# Fitting a nanobody to barrier-to-autointegration factor 1

The site on this target, barrier-to-autointegration factor 1 from a bdelloid rotifer, poses a problem of mixed chemistry. Aromatic and aliphatic side chains on its helices lie beside loops bearing both acidic and basic residues, so a binder has to cover hydrocarbon without stranding charges.

Target sequence: MSSSTTQKFREFMAEPIGDKSIRDVPGIGDVLGTKLSEAGYERAYTLFGKYLLCDKDVEQFQDWIQTQCGANSHQAKSAAQAFADWAEAFI

Starting nanobody: QVKLEESGGGLVQAGRSLRLSCAASEHLSSFIIMGWFRQAPGKERESVAVIAIEDGHASYADSVKGRFTISRDNAKKTLYLQMNSLKPEDTAVYYCAAIRRDTRNLRSWGQGTQVTVSS

A model of the two together, with the target as the first chain:
């Protein structure tokens, strides 16, 4: 993993989702965040809602995000894993 | 703890409509996400629809998209699920759930409400 992705993952996990930006989600930088924001996903919690609809099917969420904003497989896995770990650790 | 009470289920013929309600014990502004989930006999619980409370952004499972609408009434502290064009495969116990804004570990739901769709 890149060092920036690993630190971003740690920061994402350190506190409640709250009002975090979509760009705070691991794997989602400026380019992908802009595309997601244009599609109505400006906050991390909005994207988390979409993750919950996938019912722990991480691959379903990964496919969706790749289609939605053009994420590559590594970016999609990072976002999906952050939400999965958050849900398992804190729900 | 948040208390959520589901109501509005029943037996209905395919093609008809039902509206489910979920009464919350506190103001909905306390939550970041609310949603409807369902569990059919012998299956795992699945997500149906979720709504981000602050901005109203709703998302739906593919199997219900275009037929179901999630909404809320902040004054009544109530979440709704309008279910149109019901199919036998929509038969399940429906649960309301919420995630609080100030923690990420508090999810609550009630005992659920049974929806049975006959062909």
């Amino acid at each position: 993993m890149s060092s920036s992705t690993t630190q971003k993952f740690r920061e994402f996990m350190a506190e409640p989702i709250g009002d975090k930006s979509i760009r705070d989600v691991p794997g989602i930088g400026d380019v992908l965040g802009t595309k997601l924001s244009e599609a109505g996903y400006e906050r991390a919690y909005t994207l988390f809602g979409k993750y919950l609809l996938c019912d722990k099917d991480v691959e379903q969420f990964q496919d969706w995000i790749q289609t939605q904003c053009g994420a590559n497989s590594h970016q999609a896995k990072s976002a999906a894993q952050a939400f999965a770990d958050w849900a398992e650790a804190f729900i | 703890q948040v208390k959520l009470e589901e109501s509005g289920g029943g037996l209905v013929q395919a093609g008809r409509s039902l509206r489910l309600s979920c009464a919350a014990s506190e103001h909905l502004s306390s939550f970041i996400i609310m949603g409807w989930f369902r569990q059919a006999p012998g299956k795992e619980r699945e997500s149906v629809a979720v709504i981000a409370i602050e901005d109203g952004h709703a998302s739906y499972a593919d199997s219900v998209k275009g037929r179901f609408t999630i909404s809320r009434d902040n004054a009544k502290k109530t979440l709704y699920l309008q279910m149109n064009s019901l199919k036998p495969e929509d038969t399940a116990v429906y649960y309301c759930a919420a995630i609080r804004r100030d923690t990420r570990n508090l999810r609550s739901w009630g005992q659920g409400t049974q929806v049975t769709v006959s062909s």

Numbering runs sequentially along each chain and follows no antibody scheme. Every structure and binding outcome here was computed, and none was measured. Each trial modified the best design so far, called the template, and swaps always refer to binder residues.

## Trial 1: I32F

The I32F swap compromised predicted affinity. In CDR1, I32 had only grazed target Y45, and the phenylalanine variant could not be placed reliably. That faint contact does not explain the loss, though the ring may have been too bulky.

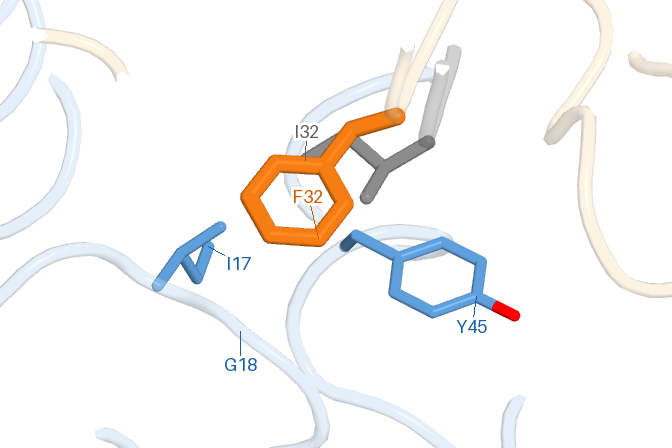
I32F near target I17, G18 and Y45, with the old side chain gray, the new one orange and target residues blue. These views use one predicted model apiece and draw its polar contacts as dashes; the discussion ignores those that don't recur across predictions.

## Trial 2: V50T/A52N/D55N

The binder bearing V50T/A52N/D55N was predicted to underperform the template. In CDR2, V50 had rested on target G49 and L53 and A52 on target Y45, while binder D55 skimmed Y45 and T46. No trustworthy pose emerged. Making two nonpolar contacts polar plausibly hurt, but the swaps cannot be separated.

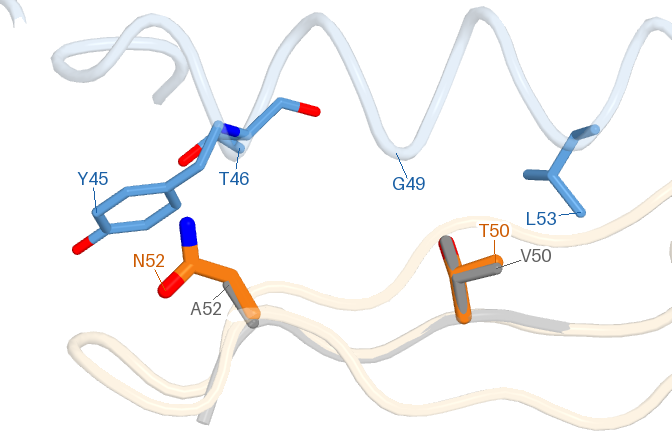
V50T and A52N laid onto the earlier pose, beside target Y45, T46, G49 and L53.

## Trial 3: R101S

For R101S, the computed effect on binding was unfavorable. This CDR3 arginine had formed a salt bridge with target D19, and without it the docking became uncertain. Serine has neither the reach nor the charge to replace it, which suggests that the ion pair mattered.

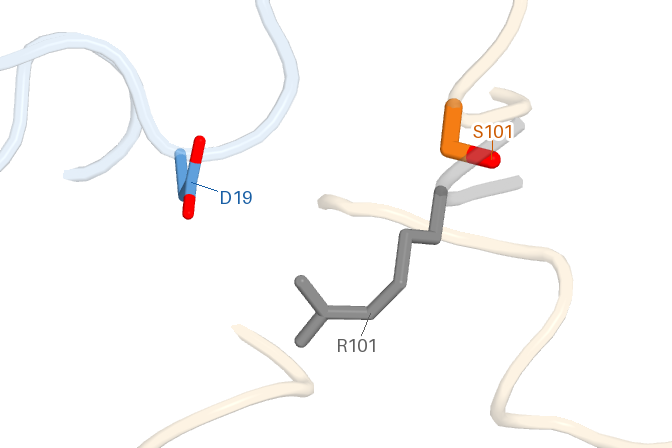
R101S beside target D19.

## Trial 4: I33K/S59I/D102L

When I33K/S59I/D102L was modeled, the complex was destabilized. Binder I33 had lain against target F48 and L52, S59 against L53, and D102 at the fringe of P16. The variant had no dependable pose. Lysine facing a hydrophobic patch is my suspect, though it was not tested alone.

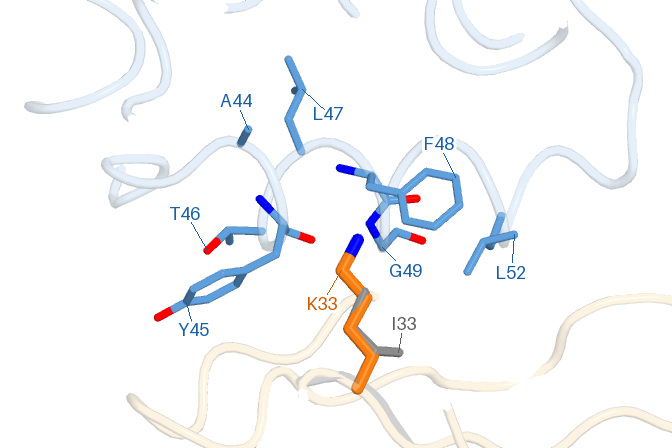
I33K laid onto the earlier pose, near target Y45, F48, G49 and L52.

## Trial 5: R104L

With R104L applied, predicted binding went down. The CDR3 arginine had stretched along target E15 and P16, and the leucine variant found no convincing placement. A long, positively charged side chain probably suits this acidic loop better than a short, branched hydrocarbon.

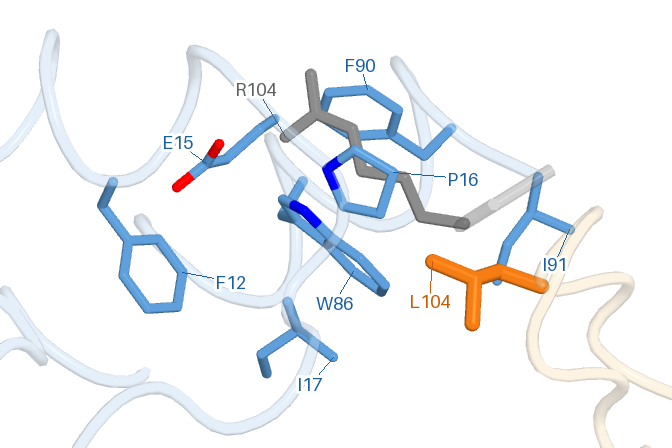
R104L near target E15, P16, W86 and F90.

## Trial 6: L106D

The L106D swap spared predicted affinity. Leucine, in CDR3, had just brushed target F90, and aspartate kept no consistent contact. Apparently there was little to lose, and the starting design remained the template.

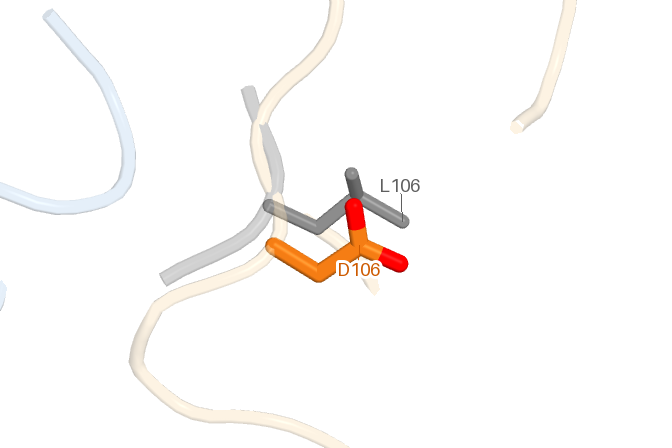
L106D with the old binder laid onto the new pose and no target residue close enough to draw.

## Trial 7: S59L

The binder bearing S59L outperformed the template in the prediction. Serine had reached only target L53, whereas leucine spread from this CDR2 position across Y41, G49, K50 and L53. It likely buried more nonpolar surface, helped by the room that glycine leaves on a helix face. The isoleucine of trial 4 came with other swaps, so it is no fair comparison. S59L entered the template.

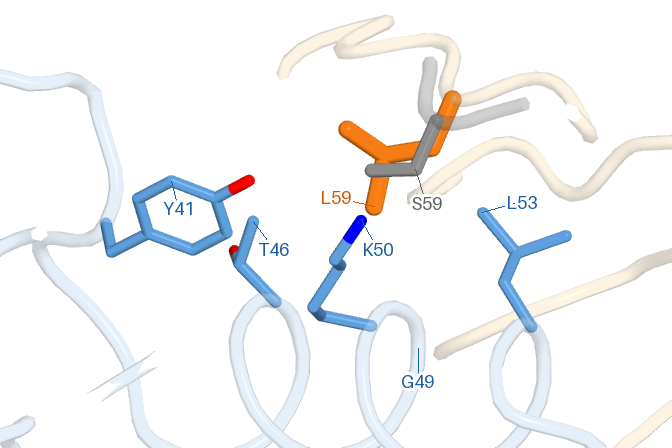
S59L among target Y41, T46, G49, K50 and L53.

## Trial 8: V50P/R101H/T103R

The computed effect of V50P/R101H/T103R was strongly unfavorable. The variant replaced the valine on target G49 and L53, the arginine paired with D19, and a threonine that skimmed P16 and W86. Its pose was unresolved. Proline can disrupt a strand and histidine is a short, mostly neutral substitute for arginine, so either could have contributed.

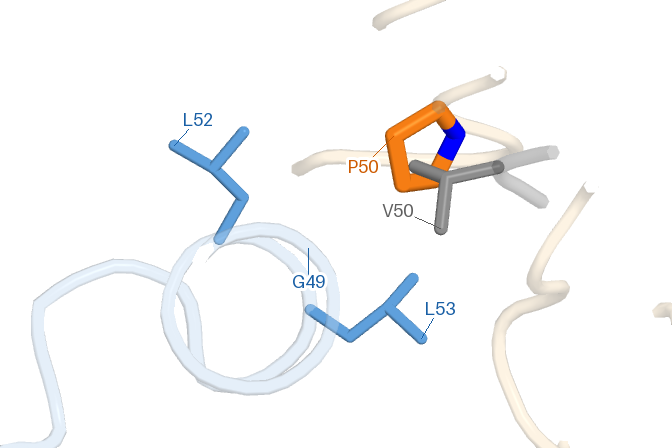
V50P near target G49, L52 and L53.

## Trial 9: I32F

When I32F was modeled on the S59L template, the complex was severely destabilized. Here I32 had been nestled against target I17, and phenylalanine again left the binder without a credible position. Both results would fit a space too tight for an aromatic ring.

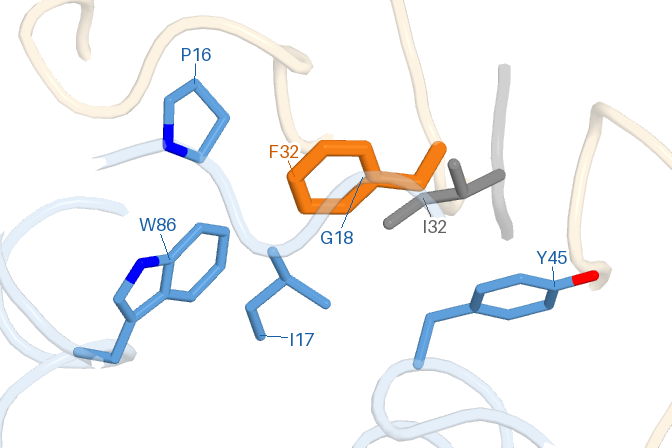
I32F near target P16, I17, G18, Y45 and W86.

## Trial 10: L106M

With L106M applied, predicted binding stayed flat. Methionine settled against target F90, which leucine had only grazed, but the closer contact brought no evident benefit. The template kept leucine.

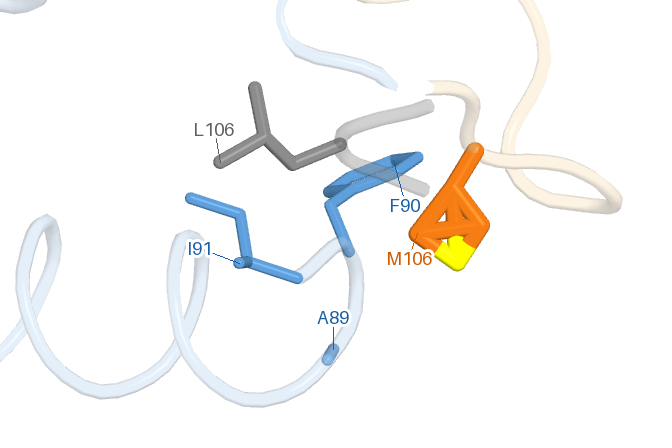
L106M near target A89, F90 and I91, with the old binder laid onto the new pose.

## Trial 11: L106I

The L106I swap left computed affinity about the same. Isoleucine touched target F90 as lightly as leucine had, and it was not kept. With aspartate and methionine also tolerated, this side chain seemed peripheral.

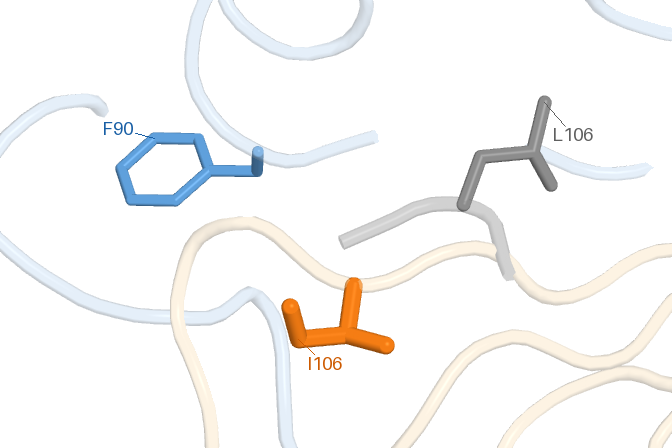
L106I beside target F90, with the old binder laid onto the new pose.

## Trial 12: I33L

The binder bearing I33L was predicted to outperform the template. In CDR1, isoleucine had contacted target Y45 and F48. Leucine lay on F48 and G49, while binder V50 gave up its own contact with G49. Moving the branch point outward probably improved the fit to the helix while preserving hydrophobicity. I33L joined S59L in the template.

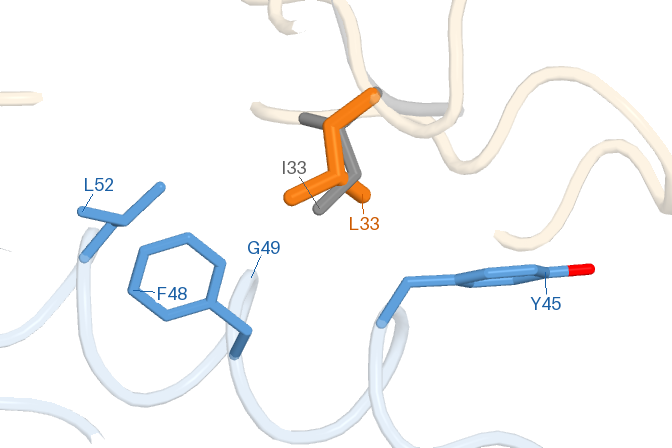
I33L near target Y45, F48, G49 and L52.

## Trial 13: V50P/L59K/L106E

For V50P/L59K/L106E, the predicted effect was highly unfavorable, and no reliable complex emerged. V50 had sat on target L53, L59 across Y41, G49, K50 and L53, and L106 at the edge of F90. Lysine would bring charge onto a largely nonpolar patch beside target K50, but the proline makes the cause ambiguous.

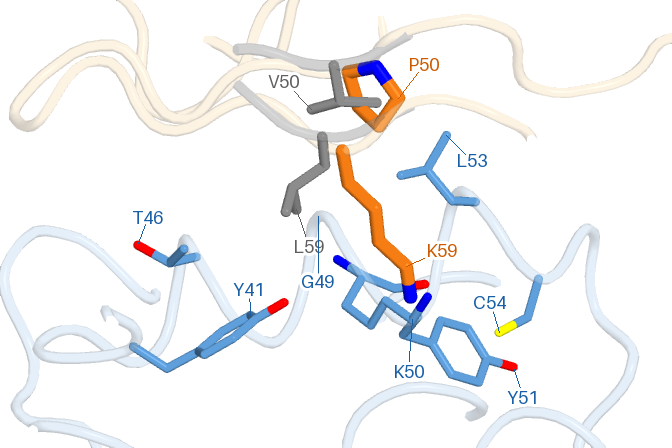
L59K and V50P laid onto the earlier pose, near target Y41, G49, K50 and L53.

## Trial 14: R107K

When R107K was modeled, the stability of the complex was essentially unaffected. The CDR3 arginine had skimmed target F90 and I91. Lysine held no lasting contact, while binder R104 picked up target M13. Little seemed to depend on arginine at 107, and the template stood.

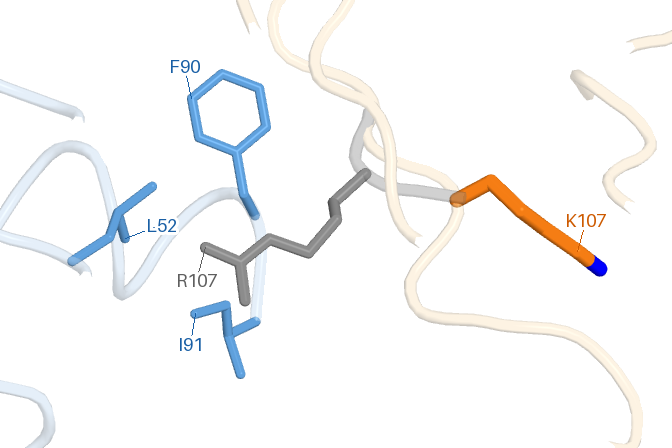
R107K near target L52, F90 and I91.

## Trial 15: E54R

With E54R applied, expected binding held level. The CDR2 glutamate had sat near the like charge of target D19, but arginine only brushed D19 and Y45, forming no salt bridge. Binder R104 gained contact with target F90, and L106 with I91. These changes do not explain the flat result, and the swap was dropped.

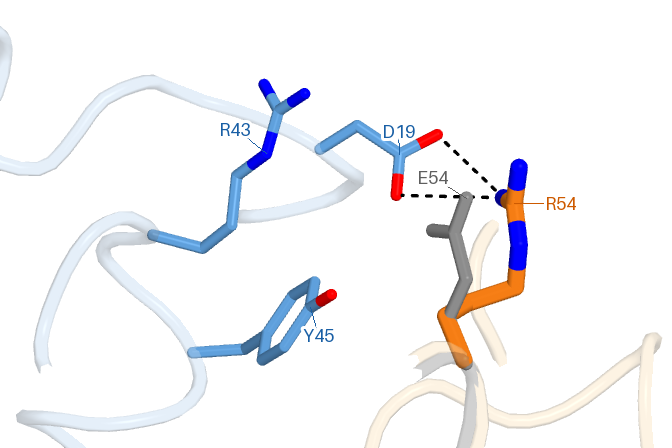
E54R near target D19, R43 and Y45.

## Trial 16: D55E/H57F/L106S

The D55E/H57F/L106S swaps boosted predicted affinity. In CDR2, binder D55 had hardly reached target Y45 and T46, whereas the longer glutamate lay against Y45 and hydrogen-bonded to it. F57 gave up histidine's hydrogen bond to the target G40 backbone but covered Y41 as well as G40 and T46.

In CDR3, the light touch of L106 gave way to main-chain hydrogen bonds from both S106 and N105 to target F90. Binder R104 also met F90 and I99 met I91, while I32 left target I17. No swap can take sole credit, and all three entered the template.

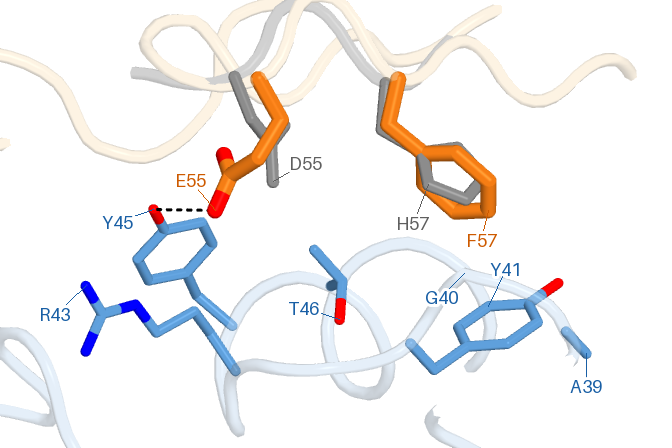
H57F and D55E near target G40, Y41, R43, Y45 and T46.

## Trial 17: F57H/R104K/R107M

The binder bearing F57H/R104K/R107M performed like the template in the prediction. Histidine regained the bond to the target G40 backbone and lost Y41. R104 had bonded to the target A14 backbone and leaned on F90, while K104 bonded to the M13 backbone and lay along E15 and P16. M107 traded target I91 and an awkward proximity to K56 for L52.

Elsewhere, binder I32 gained target G18, but L33 lost G49, I99 lost I91, and N105 lost its bond to F90. Gains and losses may have cancelled, and the swaps were not kept.

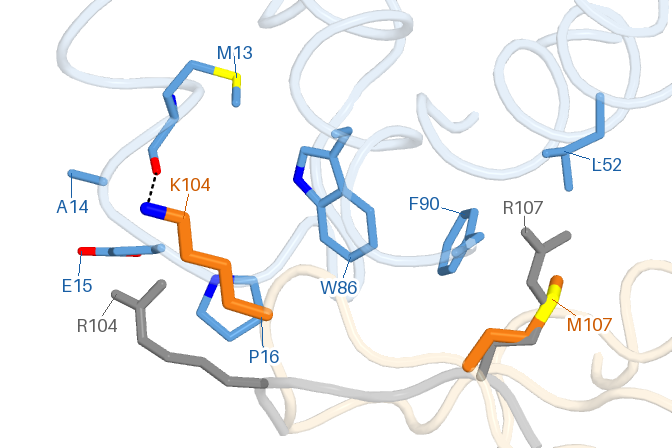
R104K and R107M near target M13, A14, E15, P16, L52 and F90.

## The resulting design

The best design came from trial 16 and carried I33L/D55E/H57F/S59L/L106S. It had a confidently modeled interface and was predicted to bind far better than the start.

Final sequence: QVKLEESGGGLVQAGRSLRLSCAASEHLSSFILMGWFRQAPGKERESVAVIAIEEGFALYADSVKGRFTISRDNAKKTLYLQMNSLKPEDTAVYYCAAIRRDTRNSRSWGQGTQVTVSS

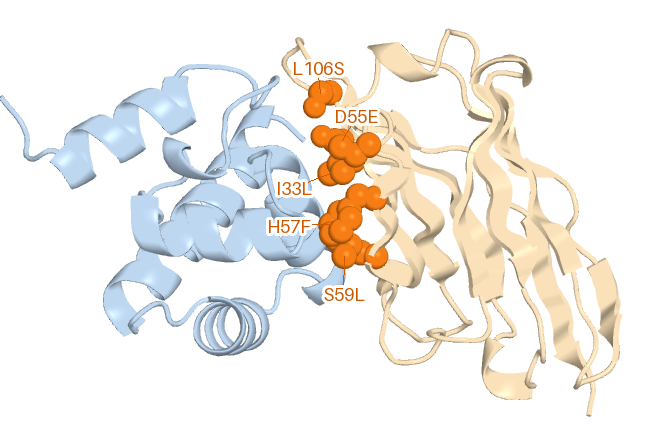
The whole final complex, with the target pale blue, the binder pale orange and side chains that differ from the start as orange spheres.

## What this target wants

The predictions favored nonpolar cover for the target helix running from Y45 to L53. Leucines at binder positions 33 and 59 were each beneficial as single swaps. V50 and A52 sat alongside them, and framework S47 hydrogen-bonded to target L52 and D55.

On the target's acidic loop, the predictions favored long basic side chains: R101 paired with D19, and arginine or perhaps lysine at 104. Binder E55 against target Y45, a ring at 57 over G40, and main-chain bonds from 105 and 106 to F90 completed the interface, although their separate contributions were not established. Positions 54, 106 and 107 tolerated single swaps.

The predictions argued against phenylalanine at 32, serine at 101 and leucine at 104. Lysine at 33 or 59, proline at 50, and polar swaps at 50 and 52 also looked risky, but those appeared only in combinations.